Editing a minibinder against a Streptomyces proline dehydrogenase

The starting design was a helical minibinder of 64 residues, and it had no well-defined place to sit on its target, a Streptomyces proline dehydrogenase or possibly one domain of it. Nothing was measured in a lab: the structures and the effect of every edit were computed.

The target sequence was: MDSGLAALLGAAVGSATTLGAAIVNGRAQARSQHAQWSRQHRRDAYAGYLSALHDRDIAMDAVLDALRSGEPDLTDIDEKIRRFITLAREVHRAGEVVILEGPAALAEVAERVTHASSDLSYVMRRMAENAHAGDTARKAEDSALAAERERVLYQAVKDFRLAARSTIGKTN

The binder began as: MDEIMEEKLASMSAEELEKLVEDDELADEVFKKLKKENGFGEPDEREMLKFYRAVLDFAFRKNL

Computed backbone of the complex, before any changes:
Amino acid sequence: MDSGLAALLGAAVGSATTLGAAIVNGRAQARSQHAQWSRQHRRDAYAGYLSALHDRDIAMDAVLDALRSGEPDLTDIDEKIRRFITLAREVHRAGEVVILEGPAALAEVAERVTHASSDLSYVMRRMAENAHAGDTARKAEDSALAAERERVLYQAVKDFRLAARSTIGKTN
Amino acid sequence: MDEIMEEKLASMSAEELEKLVEDDELADEVFKKLKKENGFGEPDEREMLKFYRAVLDFAFRKNL
């Protein structure tokens, strides 16, 4: 076998080894980029949800302050409720992204935030309806019930924040 | 009062805010002192809850 055939066989083996290393490195680099993209996408989802919750909860506080007033202004209450509803829709959209991103344990905490939000919103709606009717018979009872449901909501949001922080810390 | 609260929380380190998240009694003391220093009366339960939510938000901003 002359030296030209040996050189060709050597070049073919060397090229296959080099190509194999390039394929492995390319696959490893693609996996790393996907993992980083996935971590950033989760951070964006969690941050968006917490920001939406903050904005909605400010609007919720404004509604409750107005409903608890001894001199309720019905036009003011209605304006605050419309803003609260708009922000609650943003929370819903952000929460759907969180549920899809997971993990499942964090999605379960987000569902508890949804349930606590719904329970409080129901009381707020009844308080608004009674304010419009000039009916104060349930005002003290509903104010106390709203305070209790505010505490439940606070705890659910705190649980979500801590669980989200733990989830992000595991990946970094 | 809300502006005073926000200035106070914005001035706190992430570590200080996390302590308030973990200990509601400490958060109570901080807020009551802040109100007293600024000439306000004792916070009621709803004001305390608003403060707890603000602590969560500022802790989130500084840590995430």

Each variant was built on the best design so far, the reference, and compared with it. Edits always refer to the binder, and target residues are identified as such.

We begin with E45D/A54Y, both in the binder's fourth helix. With the starting pose unsettled, neither old residue had a known partner. The modelled interface improved, and this variant became the reference. Y54 lay against target H54 and I58, while D45 made no consistent contact. A broad ring plausibly offered a docking surface that alanine could not, although the two edits cannot be credited separately.

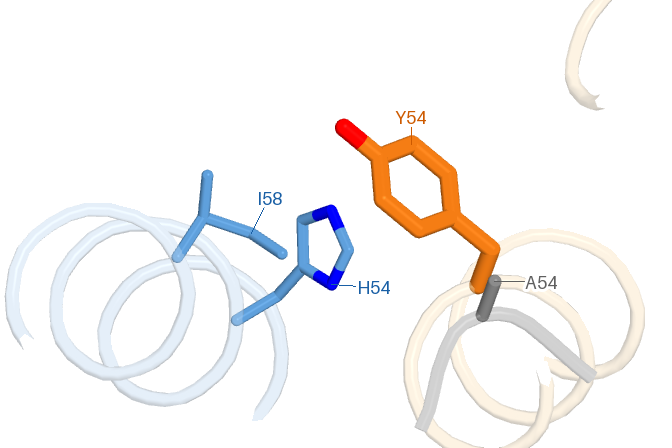
A54Y beside target H54 and I58, with the old side chain gray, the new one orange and target residues blue. Here and below, any dashes link polar atoms that lie close in one sampled model; the text follows the consensus of the predictions, so the two can differ.

Y52T/Y54L replaced two tyrosines, Y52 resting on target Y154, and Y54 on target H54 and I58. Predicted affinity decreased sharply, and the binder could no longer be placed reliably. Threonine and leucine probably could not cover the surfaces that the flat rings had.

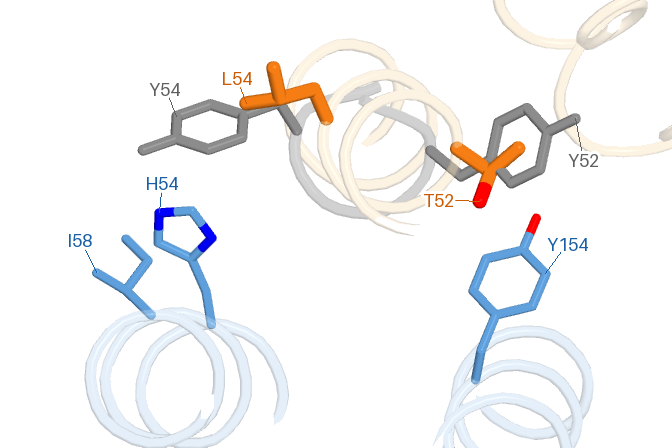
Y54L and Y52T with target H54, I58 and Y154.

Next came R46K/A59Y. R46 formed salt bridges with target D61, D65 and E150, hydrogen-bonded to the backbone of that D61, and lay against target R68 despite their like charges. The backbone of A59 hydrogen-bonded to target R161. The modelled interface deteriorated badly, leaving no clear pose. Lysine keeps the charge but lacks arginine's forked tip for bridging several acids, and tyrosine may have crowded position 59.

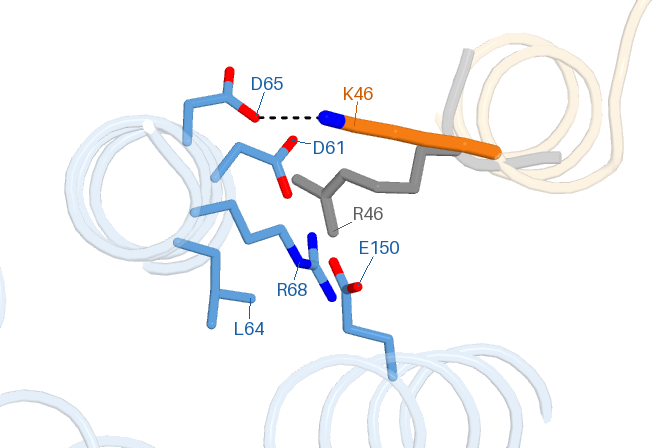
R46K with target D61, L64, D65, R68 and E150.

In V21S/L56S, two hydrophobic residues became serines. V21, in the second helix, had a backbone hydrogen bond to target K158, and L56 nestled against target Y154 and K158. Predicted affinity decreased and the placement became uncertain. A small polar group is likely a poor substitute for leucine against a ring and the greasy stem of a lysine.

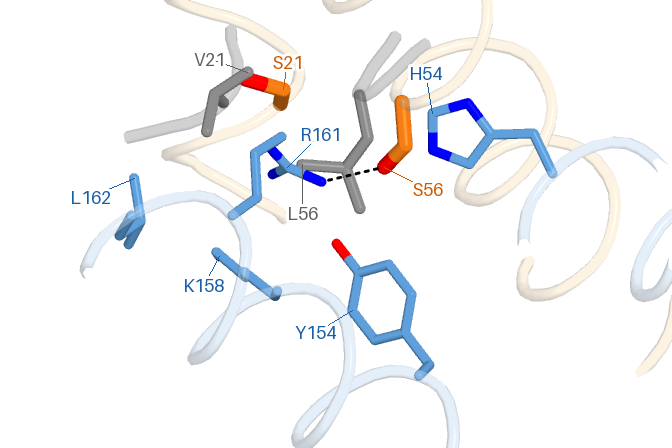
L56S and V21S with target H54, Y154, K158, R161 and L162.

D45A/Y54V changed an aspartate with no regular partner and the tyrosine lying on target H54 and I58. The result was a large decrease in predicted affinity, with no settled pose. Valine is short and a weaker helix former, so it may have left that patch uncovered.

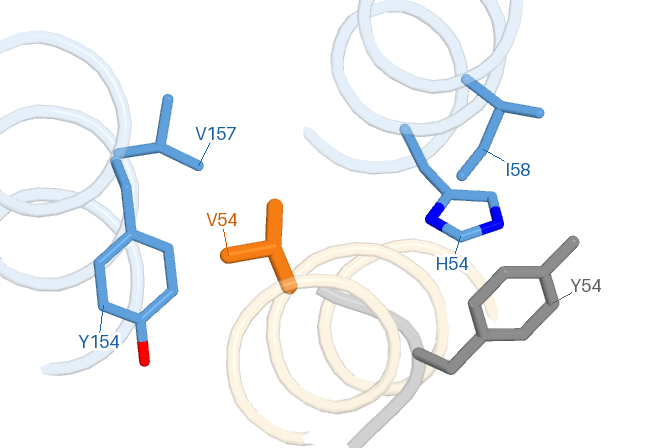
Y54V laid onto the earlier design's pose, with target H54, I58, Y154 and V157.

E18A/A59K edited two neighbors of target R161. E18 made salt bridges with it and with target R165, while A59 met it through the backbone. The modelled interface deteriorated severely and lost its defined position. Removing an acid and adding a base beside two arginines probably made the local charges less compatible.

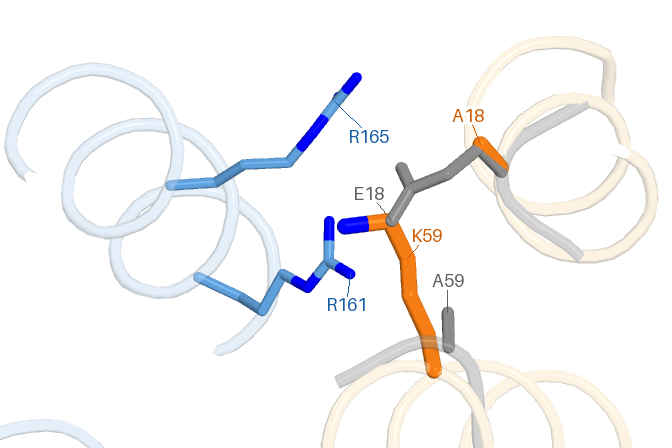
E18A and A59K laid onto the earlier design's pose, with target R161 and R165.

D24W/R46N altered the third-helix aspartate paired with target K158 and the arginine paired with target D61, D65 and E150. Predicted affinity fell steeply, and no dependable pose emerged. Both replacements are neutral, so neither could keep a salt bridge, and asparagine was probably too short to span those acids.

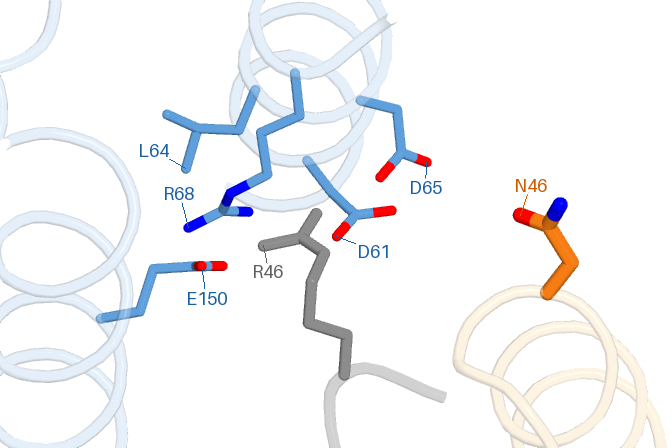
R46N laid onto the earlier design's pose, with target D61, L64, D65, R68 and E150.

L49F/Y54F put phenylalanine in place of the leucine against target E150 and Y154 and the tyrosine against target H54 and I58. The modelled interface deteriorated greatly, with the pose unresolved. Position 54 still had a ring, so either its hydroxyl mattered or, just as plausibly, position 49 had no room for one.

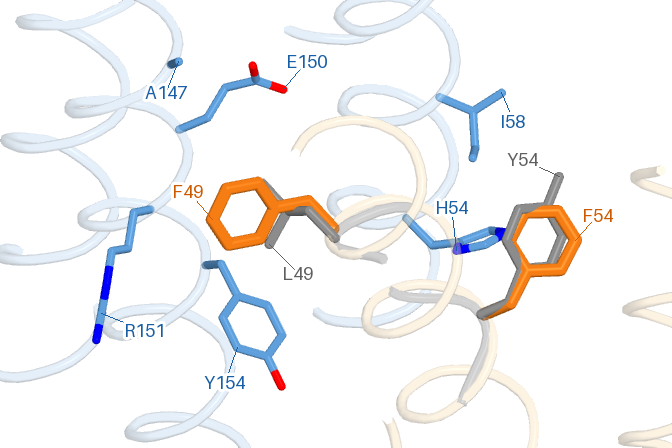
L49F and Y54F with target H54, I58, A147, E150, R151 and Y154.

With E22I/D45N, two acids became neutral. E22 only grazed target R165, and D45 had no lasting contact. Predicted affinity decreased by a wide margin, and the binder had no clear seat. Direct contacts do not explain this, though longer-range charge effects or the binder's own fold might.

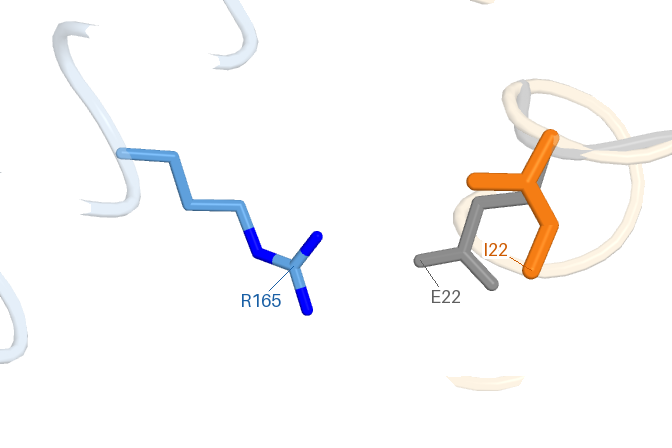
E22I laid onto the earlier design's pose, with target R165.

V21I/F60W enlarged two hydrophobic residues. V21 met target K158 through its backbone, and F60 rested on target A47 and L50. Predicted affinity increased greatly, and the variant became the reference, carrying E45D/A54Y with it. I21 kept the hydrogen bond and now also leaned on target K158, while W60 extended its coverage to target S51.

Elsewhere, binder L49 reached target R151, binder L64 met target R43, and the backbone of binder N63 hydrogen-bonded to target R161. The D24 salt bridge and the A59 hydrogen bond were lost. The larger side chains seem to have filled spare space and reseated the binder's tail, though their separate shares are unknown.

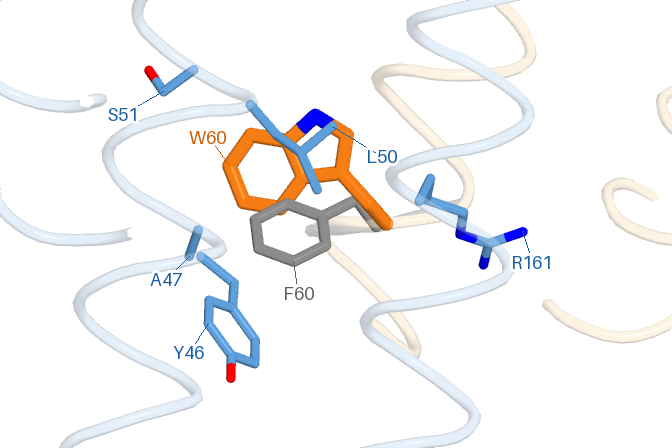
F60W with target Y46, A47, L50, S51 and R161.

I21V/D57I shortened the isoleucine on target K158 and replaced the aspartate lying against target H54. The modelled interface deteriorated. V21 kept only its backbone bond, and I57 touched target H54 and I58. Binder W60, N63 and L64 lost their contacts with target S51, R161 and R43, respectively. The extra packing at position 57 apparently did not make up for a looser fit elsewhere.

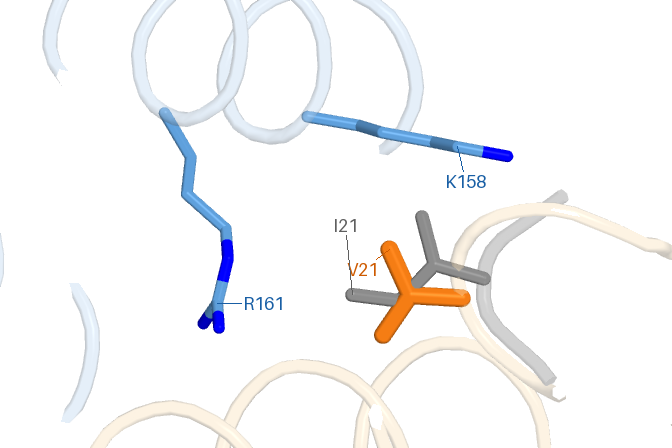
I21V with target K158 and R161.

R53L/R61K changed two arginines. R53 lay against target D57 and formed a salt bridge with target E150, whereas R61 just brushed target S51. A steep decrease in predicted affinity followed, with no reliable pose. Putting leucine among acids looks the likelier cause, since the lysine preserved the charge at a marginal contact.

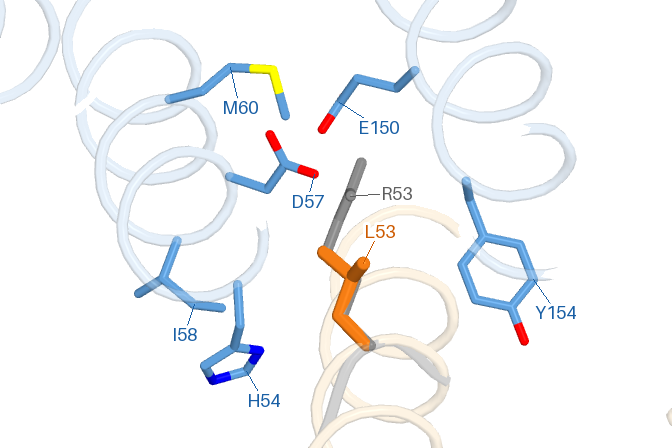
R53L laid onto the earlier design's pose, with target H54, D57, I58, M60, E150 and Y154.

D45E/D57I restored the original glutamate at a position with no steady partner and replaced the aspartate on target H54. The modelled interface deteriorated markedly. E45 did gain a salt bridge with target R151, and I57 still touched target H54. However, binder L56 parted from target R161, and the backbones of binder N63 and L64 lost their hydrogen bonds to target R161 and R165. Both variants containing D57I loosened the tail, which suggests that isoleucine there disturbed the seating.

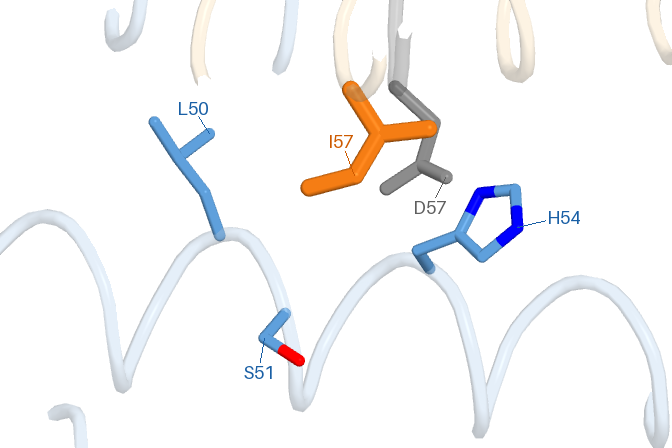
D57I with target L50, S51 and H54.

Y54M/D57E edited two residues touching target H54, the tyrosine also reaching target I58. Predicted affinity decreased heavily, and the pose became indeterminate. Flexible methionine may not have replaced a rigid ring, and the longer acid may have fitted poorly beside the histidine.

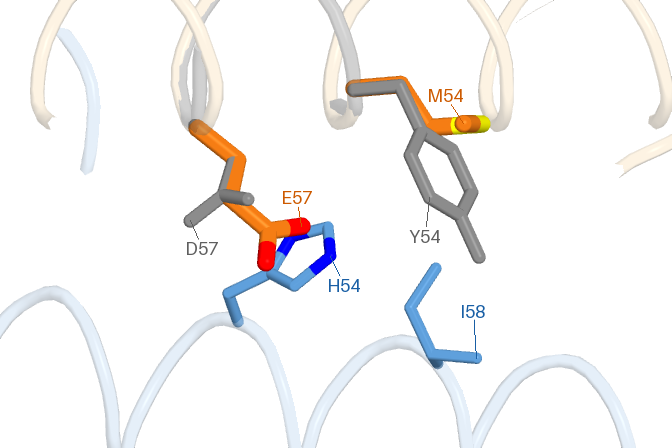
D57E and Y54M laid onto the earlier design's pose, with target H54 and I58.

E18Q/Y54L changed the glutamate paired with target R161 and R165 and the tyrosine on target H54 and I58. The modelled interface deteriorated sharply, with no firm placement. Glutamine keeps the shape of glutamate without its charge, which would forfeit the salt bridges, but leucine at 54 had also appeared in an earlier setback.

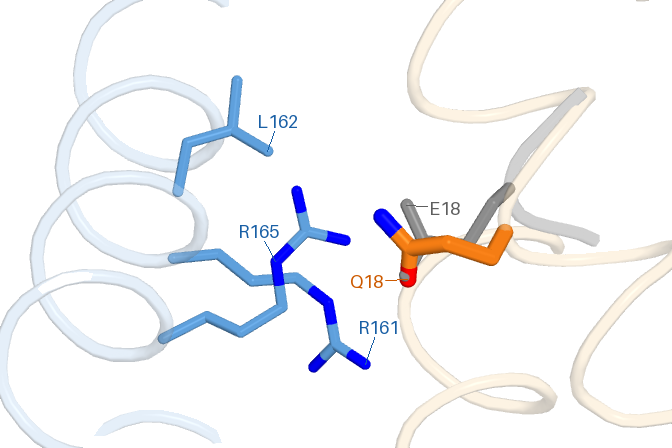
E18Q with target R161, L162 and R165.

Y52W/R61E enlarged the ring on target Y154 and reversed the charge of the residue skimming target S51. Predicted affinity decreased substantially, and the binder found no consistent position. Tryptophan may have been too bulky there, or the new acid may have upset the binder's charge balance.

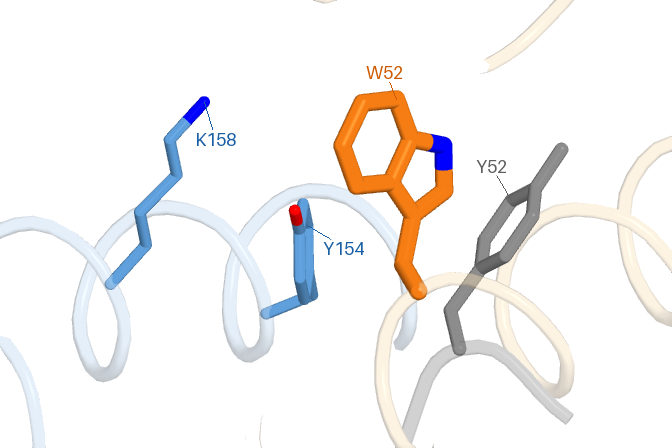
Y52W with target Y154 and K158.

R46L/R61G removed the arginine among target D61, D65 and E150 and the one at the edge of target S51. There was a large deterioration in the modelled interface, and no trustworthy pose. Leucine cannot pair with acids, and glycine may also have weakened the end of the helix.

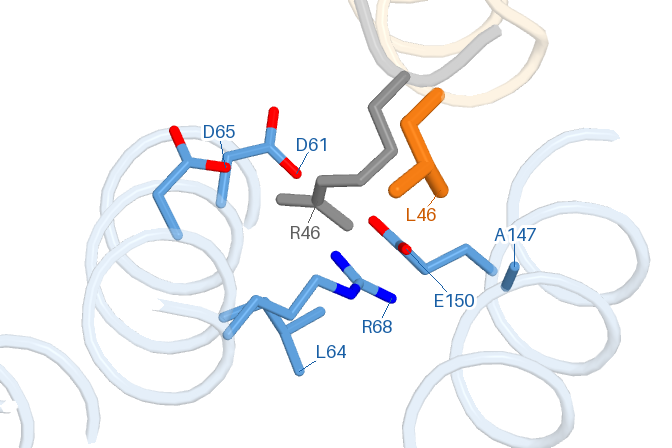
R46L with target D61, L64, D65, R68, A147 and E150.

I21V/L56I made two conservative changes around target K158. I21 touched that lysine, and L56 was cradled by it and by target Y154, V157 and R161. Predicted affinity decreased strongly, leaving the pose undefined. Valine at 21 had been compatible with a pose before, so isoleucine at 56, which branches closer to the backbone than leucine, is the likelier misfit.

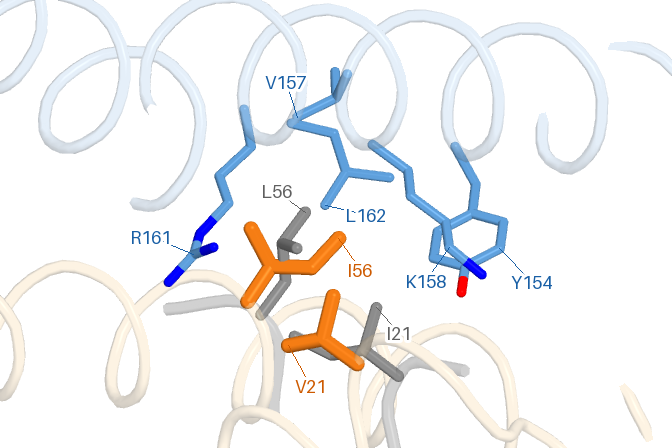
L56I and I21V with target Y154, V157, K158, R161 and L162.

Y54D/R61T replaced the tyrosine on target H54 and I58 and the arginine glancing off target S51. The modelled interface deteriorated drastically, and the binder had no stable placement. A short, charged aspartate probably suited the hydrophobic side of that patch poorly.

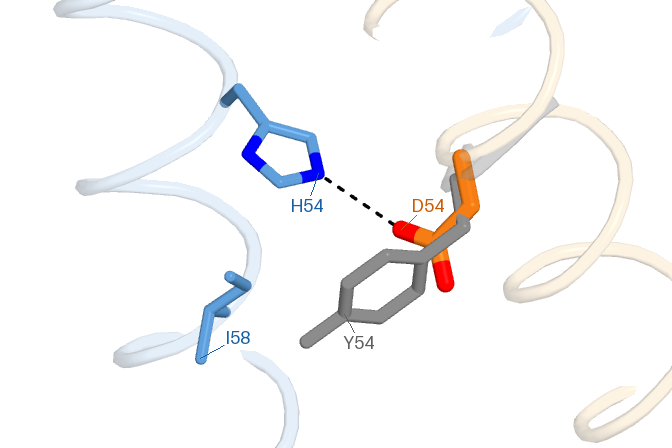
Y54D with target H54 and I58.

The best design overall was therefore V21I/E45D/A54Y/F60W. Its predicted affinity had increased greatly over the start, and it had a well-defined modelled interface on the target's helices.

Its sequence was: MDEIMEEKLASMSAEELEKLIEDDELADEVFKKLKKENGFGEPDDREMLKFYRYVLDFAWRKNL

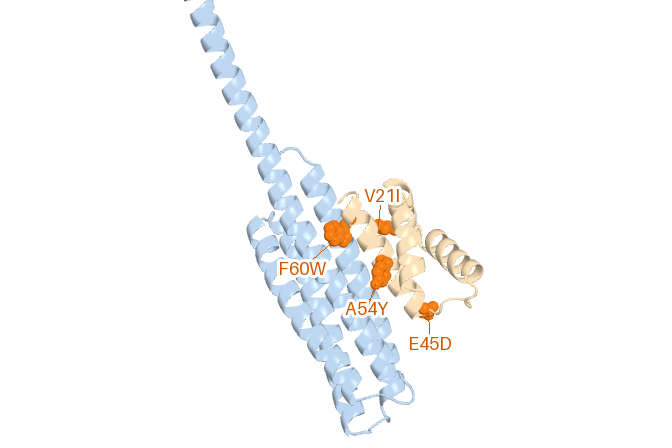
The whole final complex, with the target pale blue, the binder pale orange and side chains that differ from the start as orange spheres.

So what does this target want? Edits always came in pairs, so each single-position preference is an inference. The predictions favored a binder helix bearing well-fitted hydrophobic side chains: tyrosine at 54 on target H54 and I58, tryptophan at 60 on target A47, L50 and S51, and L49, Y52 and L56 around target Y154. Isoleucine at 21 added packing on target K158.

Around that core, the predictions favored matched charges, with binder R46 among target D61, D65 and E150, binder R53 at target E150, and binder E18 at target R161 and R165. They also favored keeping aspartate at 57 beside target H54, and a tail seated so that the backbones of binder N63 and L64 could hydrogen-bond to target R161.

The changes to avoid, on these predictions, were losing the tyrosine at 54, neutralizing those paired charges, and reshaping the residues around target Y154. Even conservative swaps and edits to lightly engaged residues, such as binder D45 and R61, appeared in poor variants, and a new contact was no sign of improvement when the rest of the binder lost its fit.